Minibinder design against the TnpV protein from Bacillota

Target sequence: MSEETLFEKLGVKYIEKDGIFYPLITLGGEENSTDVGKYGRMWMDYIQKEYPQRYRSLVRFGKLHDKATKVNEVAYELLEDIENEWLRKHKPKQSNSFVEMYQLRTQARMIAEEVVLHDVVNCFH

Starting binder: NEKIYFKLRRKARRKYFKLIDLFEELSSSGPDGRPDIKKMIKKVRKIIKKLVKKLFDILDKLS

Predicted starting complex, target first:
């Protein structure tokens, strides 16, 4: 057991969970990247670029992140709906094949994401 | 409002699968061979955008 860690000397903060201390390390990562989610961030970029007046209005009235969260939520709901239906229709030849299932899941995600990006994320809302 | 949202979501899902079927039919027909399929894809995407807009309208009213 070390007396103190380099992180403690640098003043790194900790949280306690179930009697265990976890360091809060923010190395420029996106711990709050799930605040609005992947599609929420993509949508904010889209609106800022294509509809800058709409973007500025959302920022001014404090609605940007609320709307982005809803975009991300709808995007994932439809993504999962499409993925699940794709996988229902396209089954592996061997039900226990990890490689086949990985390939099918990858295909389902790619197809569903293209559609959702086009019809939900890269759209005016 | 929750029933209407799920009904619209199911309608959107069905239109997405029609869209995927149309893409598959277009790919099997060779490049540039099927303007009728391309036209139908455009119609289906327009319907999807209307359905998605309705989903967001419901969410905006709930918040």
């Amino acid at each position: 057991m070390s007396e103190e860690t380099l992180f403690e000397k640098l003043g790194v903060k900790y949280i306690e969970k179930d009697g265990i201390f976890y360091p809060l390390i923010t190395l420029g990562g996106e711990e709050n990247s799930t605040d609005v989610g992947k599609y929420g961030r993509m949508w904010m970029d889209y609106i800022q670029k294509e509809y800058p007046q709409r973007y500025r209005s959302l920022v001014r009235f404090g609605k940007l992140h609320d709307k982005a969260t809803k975009v991300n939520e709808v995007a994932y709901e439809l993504l999962e709906d499409i993925e699940n239906e794709w996988l229902r229709k396209h089954k592996p030849k061997q039900s226990n094949s990890f490689v086949e299932m990985y390939q099918l899941r990858t295909q389902a995600r790619m197809i569903a994401e293209e559609v959702v990006l086009h019809d939900v994320v890269n759209c005016f809302h | 409002n929750e029933k209407i949202y799920f009904k619209l979501r199911r309608k959107a899902r069905r239109k997405y699968f029609k869209l995927i079927d149309l893409f598959e039919e277009l790919s099997s027909s060779g490049p540039d061979g099927r303007p009728d399929i391309k036209k139908m894809i455009k119609k289906v995407r327009k319907i999807i955008k209307k359905l998605v807009k309705k989903l967001f309208d419901i969410l905006d009213k709930l918040s």

The site is mostly helical. The target's Val71, Val74, Leu78, Ile82, Val115 and Val120 form a nonpolar surface, bordered by charged residues such as Lys70, Glu77 and Asp119. The binder covers it with two helices. Nothing here was assayed: all structures and effects on binding are model predictions. Each design is compared with the parent, the best binder so far, and replacements are always in the binder.

Design 1. With isoleucine in place of Leu59 and glutamate in place of Asp60, the binder is predicted to underperform the parent. On the second helix, Leu59 rests against target Lys70, and Asp60 pairs with target Lys67 and Lys70. No reliable pose emerges. Both replacements keep their chemical class, so shape or reach may matter here.

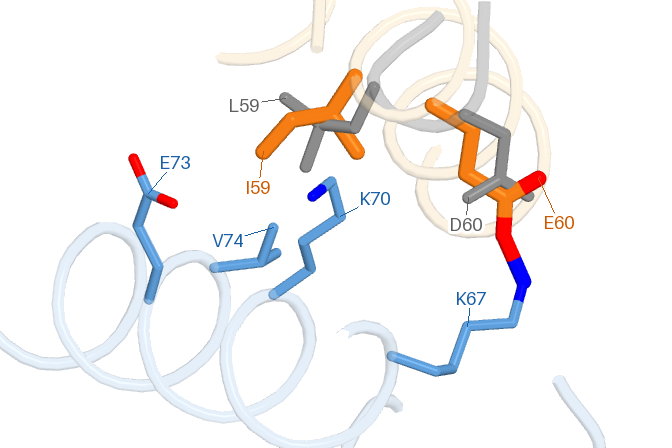
Isoleucine 59 and glutamate 60 near Lys67, Lys70, Glu73 and Val74, with old side chains gray, new ones orange and target residues blue. Only one of the repeated predictions is pictured each time, with dashes for its possible hydrogen bonds; some don't hold up in repeat predictions, and the text doesn't count them.

Design 2. Histidine in place of Tyr5, methionine in place of Arg45 and tyrosine in place of Leu59 are predicted to reduce affinity sharply. Tyr5, on the first helix, hydrogen-bonds to target Glu77, while Arg45, on the second, engages target His118 and Asp119. Methionine cannot form a salt bridge, but the pose is uncertain and no single replacement can be blamed.

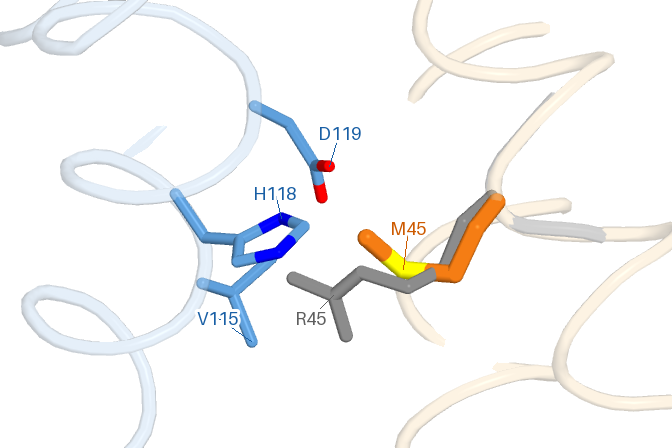
Methionine 45, overlaid on the parent's pose, near target Val115, His118 and Asp119.

Design 3. Given alanine in place of Tyr16, methionine in place of Leu19 and valine in place of Leu55, the binder is expected to bind far less tightly. Tyr16 lies across target Leu78, Ile82, Val115 and Asp119, whereas both leucines only graze the target. Alanine may leave that patch uncovered, though there is no dependable pose to check.

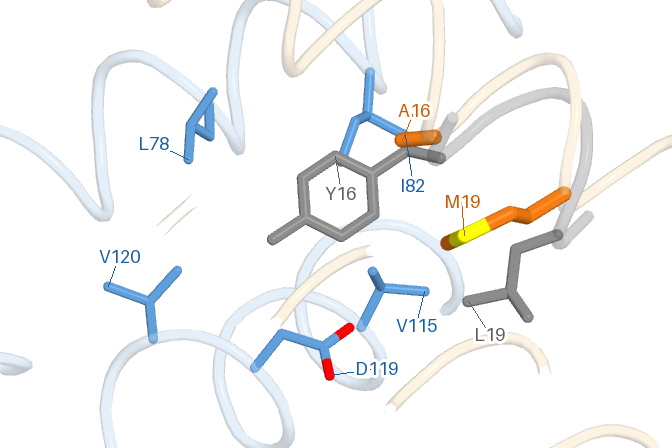
Alanine 16 and methionine 19, overlaid on the parent's pose, near target Leu78, Ile82, Val115 and Asp119.

Design 4. With phenylalanine in place of Ala12 and arginine in place of Leu19, the modelled association deteriorates. These first-helix positions just brush the target, at Leu78 and at Val115 and Asp119 respectively. The pose becomes uncertain, perhaps because the larger side chains lack room.

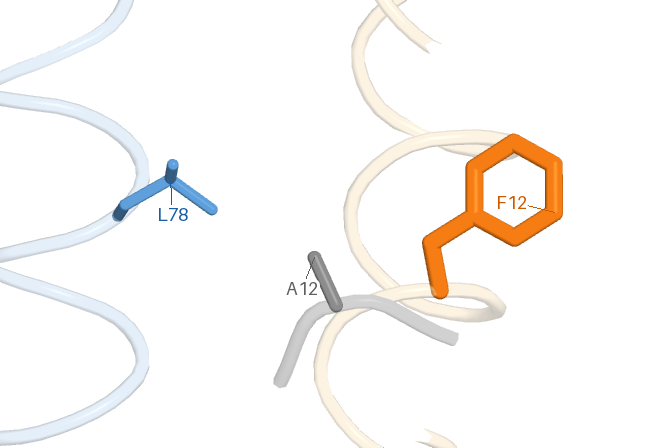
Phenylalanine 12, overlaid on the parent's pose, beside target Leu78.

Design 5. With lysine in place of Ala12 and alanine in place of Ser63, the binder is predicted to fall far behind the parent. Lysine brings charge near the target's nonpolar Leu78, and alanine lacks the hydroxyl with which the terminal serine can bond to target Lys70. Either could hurt, and the model finds no convincing pose.

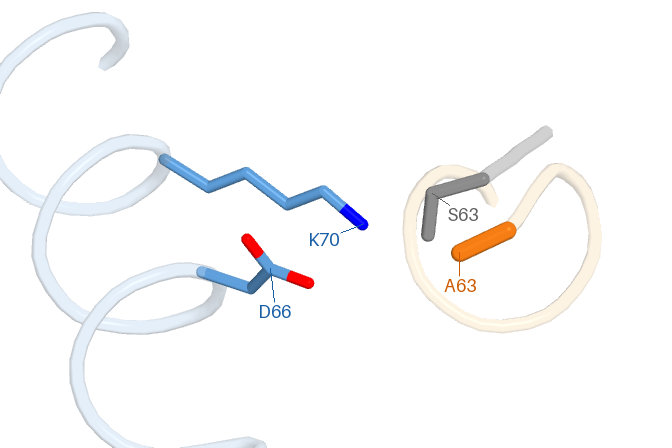
Alanine 63 near target Asp66 and Lys70.

Design 6. Aspartate in place of Ile48 and tyrosine in place of Phe56 are predicted to lower affinity greatly. On the second helix, Ile48 touches target Asp119, and Phe56 sits among target Lys70, Val71, Val74, Val120 and His125. The new pose is unresolved, but an acid beside an acid and a hydroxyl among valines are both plausible penalties.

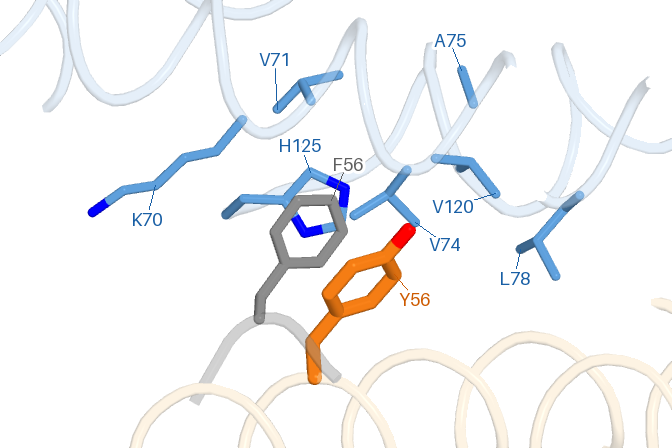
Tyrosine 56, overlaid on the parent's pose, near target Val71, Val74, Val120 and His125.

Design 7. Carrying tyrosine in place of Arg13 and glutamine in place of Asp60, the binder should, by prediction, bind much more weakly. Arg13 lies against target Asp81, and Asp60 pairs with target Lys67 and Lys70. No trustworthy pose results, possibly because both replacements remove a charge that complements the target.

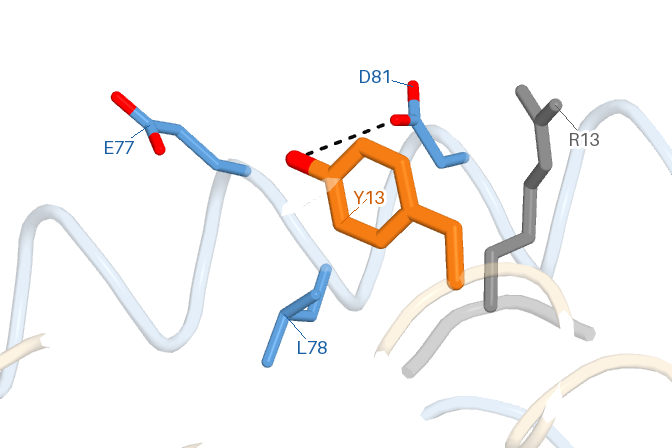
Tyrosine 13 near target Glu77, Leu78 and Asp81.

Design 8. With histidine in place of Arg45 and tryptophan in place of Phe56, the computed association worsens markedly. Histidine is shorter than the arginine that reaches target Asp119, and tryptophan may overfill the space among the target's valines. Without a firm pose, these remain inferences.

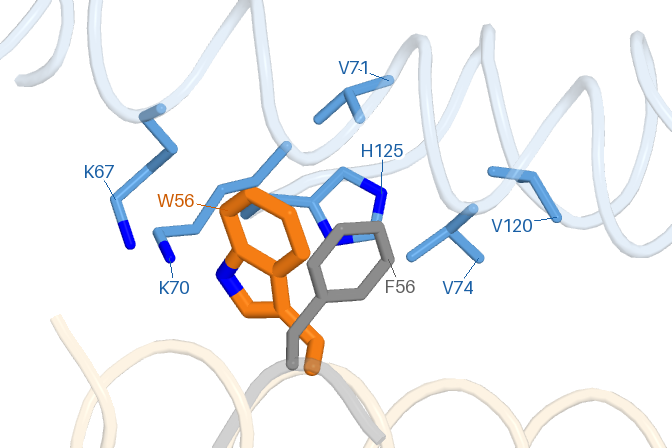
Tryptophan 56 near target Val71, Val74, Val120 and His125.

Design 9. With phenylalanine in place of Tyr16 and serines in place of Ile20 and Leu55, the binder is predicted to do far worse than the parent. Phenylalanine keeps the ring, but the serines remove nonpolar bulk facing target Ile111, Val74 and Leu78. That loss may be why no pose is well defined.

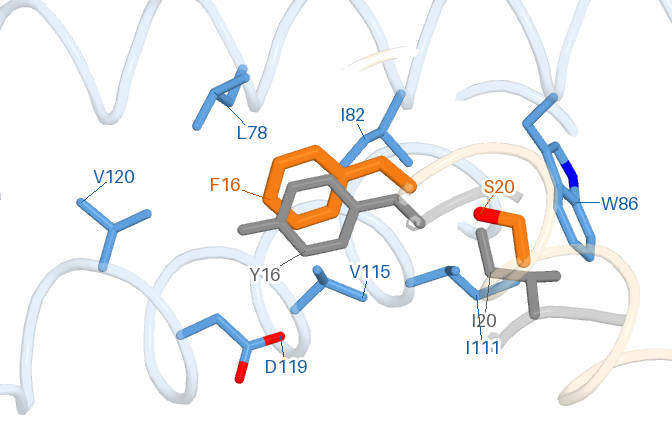
Phenylalanine 16 and serine 20 near target Leu78, Ile82, Ile111 and Val115.

Design 10. Leucine in place of Ile48 and lysine in place of Leu59 are predicted to enhance affinity. Where Leu59 leaned on target Lys70, lysine lies along target Glu73 and Val74 and forms salt bridges with Glu73 and Glu77. Leu48 hardly reaches target Asp119, and binder Arg9 loses its bridge to Glu77. The new charge pairs are the likelier benefit, though neither replacement is isolated. This becomes the parent.

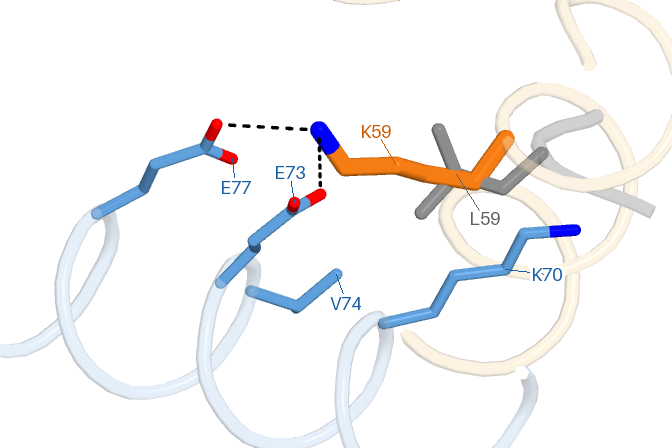
Lysine 59 near target Lys70, Glu73, Val74 and Glu77.

Design 11. Given isoleucine in place of Tyr16 and alanine in place of Val52, the binder is expected to bind far less tightly. Tyr16 covers target Ile82, Val115 and Asp119, and Val52, on the second helix, meets target Val120. Both side chains shrink, and the uncertain pose cannot show which matters.

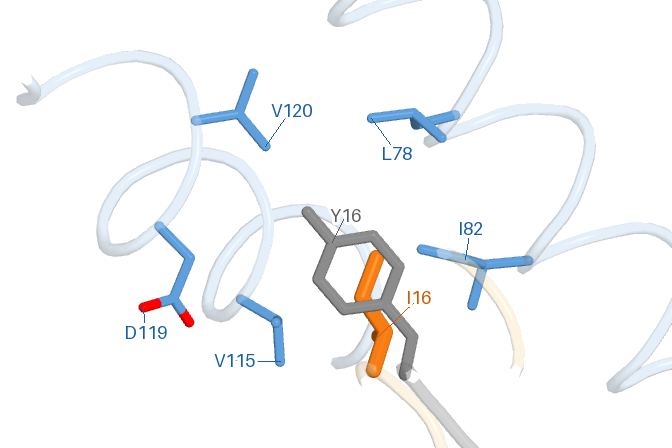
Isoleucine 16 near target Leu78, Ile82, Val115 and Asp119.

Design 12. With serine in place of Phe17, alanine in place of Ser27 and glycine in place of Lys49, the modelled association improves. Phe17 lay against target Ile82, Glu85 and Trp86; serine keeps Glu85 and hydrogen-bonds to Lys89. Binder Asp21 gains a salt bridge to Lys89, and binder Glu24 a hydrogen bond to target His90. Positions 27 and 49 make no lasting target contact before or after. Losing the ring may let the first helix settle against this polar edge. All three replacements carry forward.

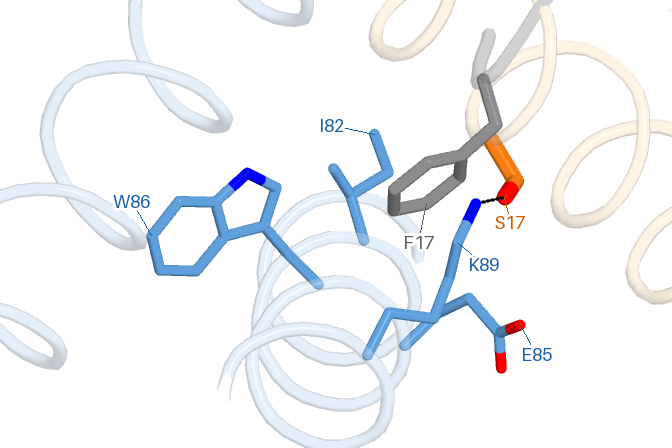
Serine 17 near target Ile82, Glu85, Trp86 and Lys89.

Design 13. With isoleucine in place of Tyr16 and leucine in place of Phe56, the binder is predicted to outperform the parent. Ile16 keeps target Ile82 and trades Val115 and Asp119 for Asp81 and Glu85, while binder Arg45 now lies against Val115 and Asp119. Leu56 keeps target Val71, Val74 and His125, exchanging Val120 for Lys70. Both replacements carry forward. Ile16 also appeared in design 11, which suggests that Ala52 was the problem there, although the parents differ.

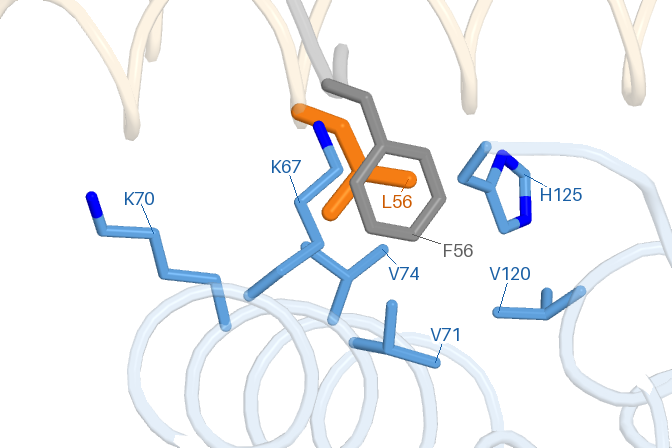
Leucine 56 near target Lys70, Val71, Val74 and His125.

Design 14. Methionine in place of Leu55 and isoleucine in place of Leu56 are predicted to leave affinity about the same. Met55 still meets target Val74, and Ile56 retains target Val71, Val74 and His125 but not Lys70. Binder Asp60 loses its bridge to Lys70, while binder Arg9 gains one to target Glu80. Similar nonpolar side chains seem interchangeable here. The parent stays.

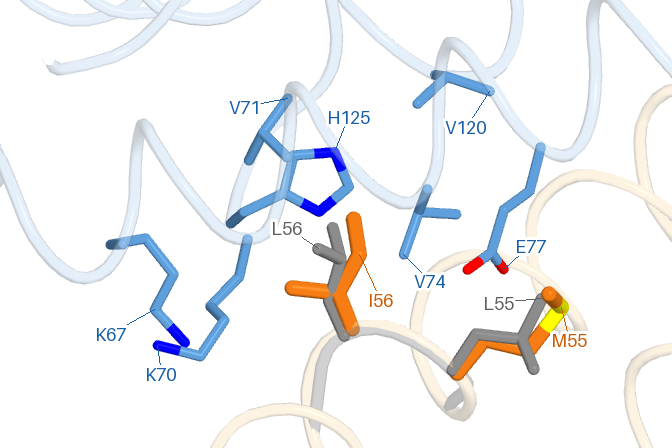
Methionine 55 and isoleucine 56 near target Val71, Val74 and His125, with the parent overlaid on the new pose.

Design 15. With aspartate in place of Glu24 and leucine in place of Lys59, the binder is expected to bind much less tightly. Asp24 keeps the hydrogen bond to target His90 but no longer nestles against it. Leu59 stays beside target Lys70 and loses Val74 and the Glu73 salt bridge. Binder Arg45 also loses its bridge to target Glu114. Together with design 10, this points to lysine being valuable at 59.

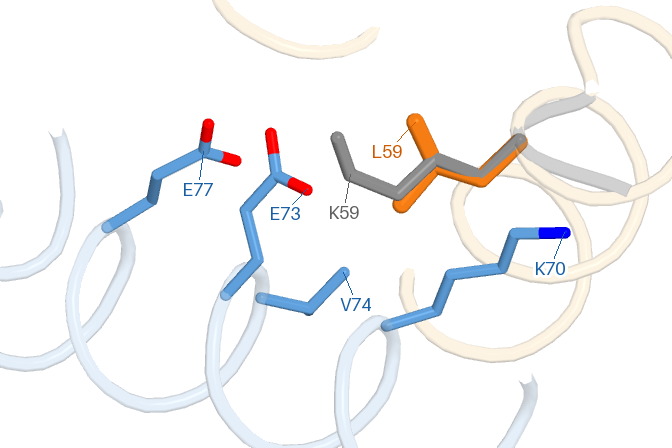
Leucine 59 near target Lys70, Glu73, Val74 and Glu77.

Design 16. With lysine in place of Pro35, valine in place of Arg45 and isoleucine in place of Leu48, the computed association roughly holds. Position 35 makes no lasting target contact, and Ile48 meets target Leu78 as leucine did. Val45 keeps only target His118, giving up salt bridges to Glu114 and Asp119, so those appear dispensable here. A new backbone hydrogen bond from binder Gly49 to Asp119 may compensate. The parent is kept.

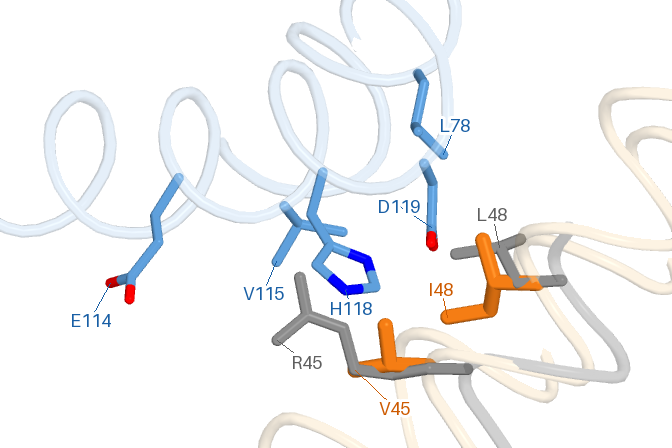
Valine 45 and isoleucine 48 near target Leu78, Glu114, His118 and Asp119.

Design 17. With methionine in place of Leu19, valine in place of Arg45 and glutamate in place of Asp60, the binder is predicted to trail the parent badly. No reliable pose remains. Since design 16 tolerated Val45, suspicion falls on disturbing Leu19 against target Val115, or Asp60 beside target Lys67 and Lys70.

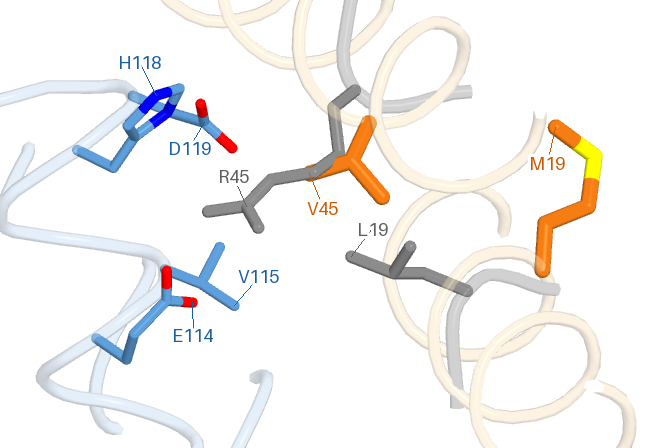
Valine 45 and methionine 19, overlaid on the parent's pose, near target Glu114, Val115, His118 and Asp119.

Design 18. Threonine in place of Leu19 and glutamate in place of Val52 are predicted to reduce affinity steeply. The old side chains make nonpolar contacts with target Val115 and Val120. The pose is uncertain, but polar groups probably suit neither spot, and glutamate may also repel target Asp119.

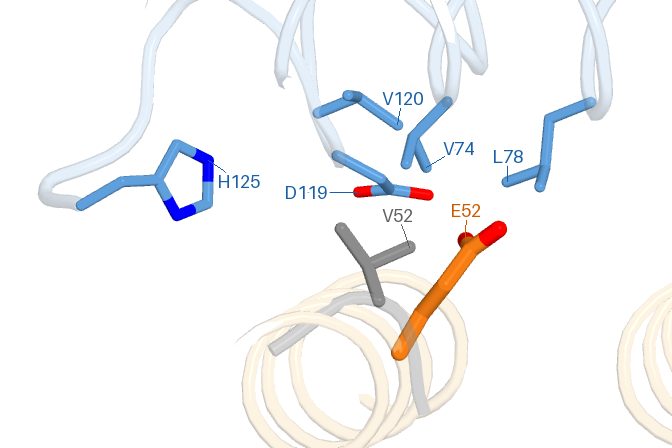
Glutamate 52, overlaid on the parent's pose, near target Val74, Leu78, Asp119 and Val120.

The best binder overall is design 13, which also inherits the replacements of designs 10 and 12. It is predicted to bind far better than the starting binder, with a confidently modelled interface.

Final binder: NEKIYFKLRRKARRKISKLIDLFEELASSGPDGRPDIKKMIKKVRKILGKLVKKLLDIKDKLS

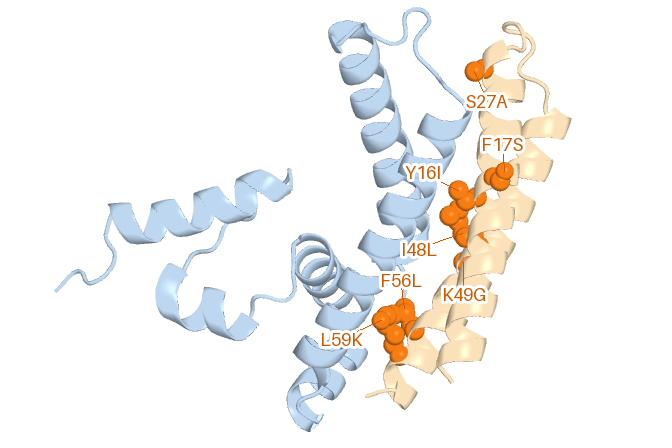
The final complex, with the target pale blue, the binder pale orange and side chains that differ from the start as orange spheres.

The predictions favor medium-sized nonpolar side chains over the target's nonpolar surface: binder Ile16 on Ile82, Leu19 on Val115, Val52 on Val120, leucine or isoleucine at 48 on Leu78, and leucine or methionine at 55 on Val74. Position 56 accepts leucine or isoleucine against target Val71, Val74 and His125.

At the edges, they favor complementary polar groups: binder Lys59 at the target's Glu73, Asp60 at Lys67 and Lys70, Ser17 and Asp21 at Lys89, and Glu24 at His90. Binder Tyr5, Arg9 and Arg13 line the target's acidic Glu77 and Asp81, while position 45 can tolerate losing its charge.

The predictions argue against acids at binder positions 48 and 52, tyrosine or tryptophan at 56, bulk at 12, shrinking 52 or 55, and replacing Leu19, Lys59 or Asp60. Every design combines replacements, so these preferences are inferred rather than isolated.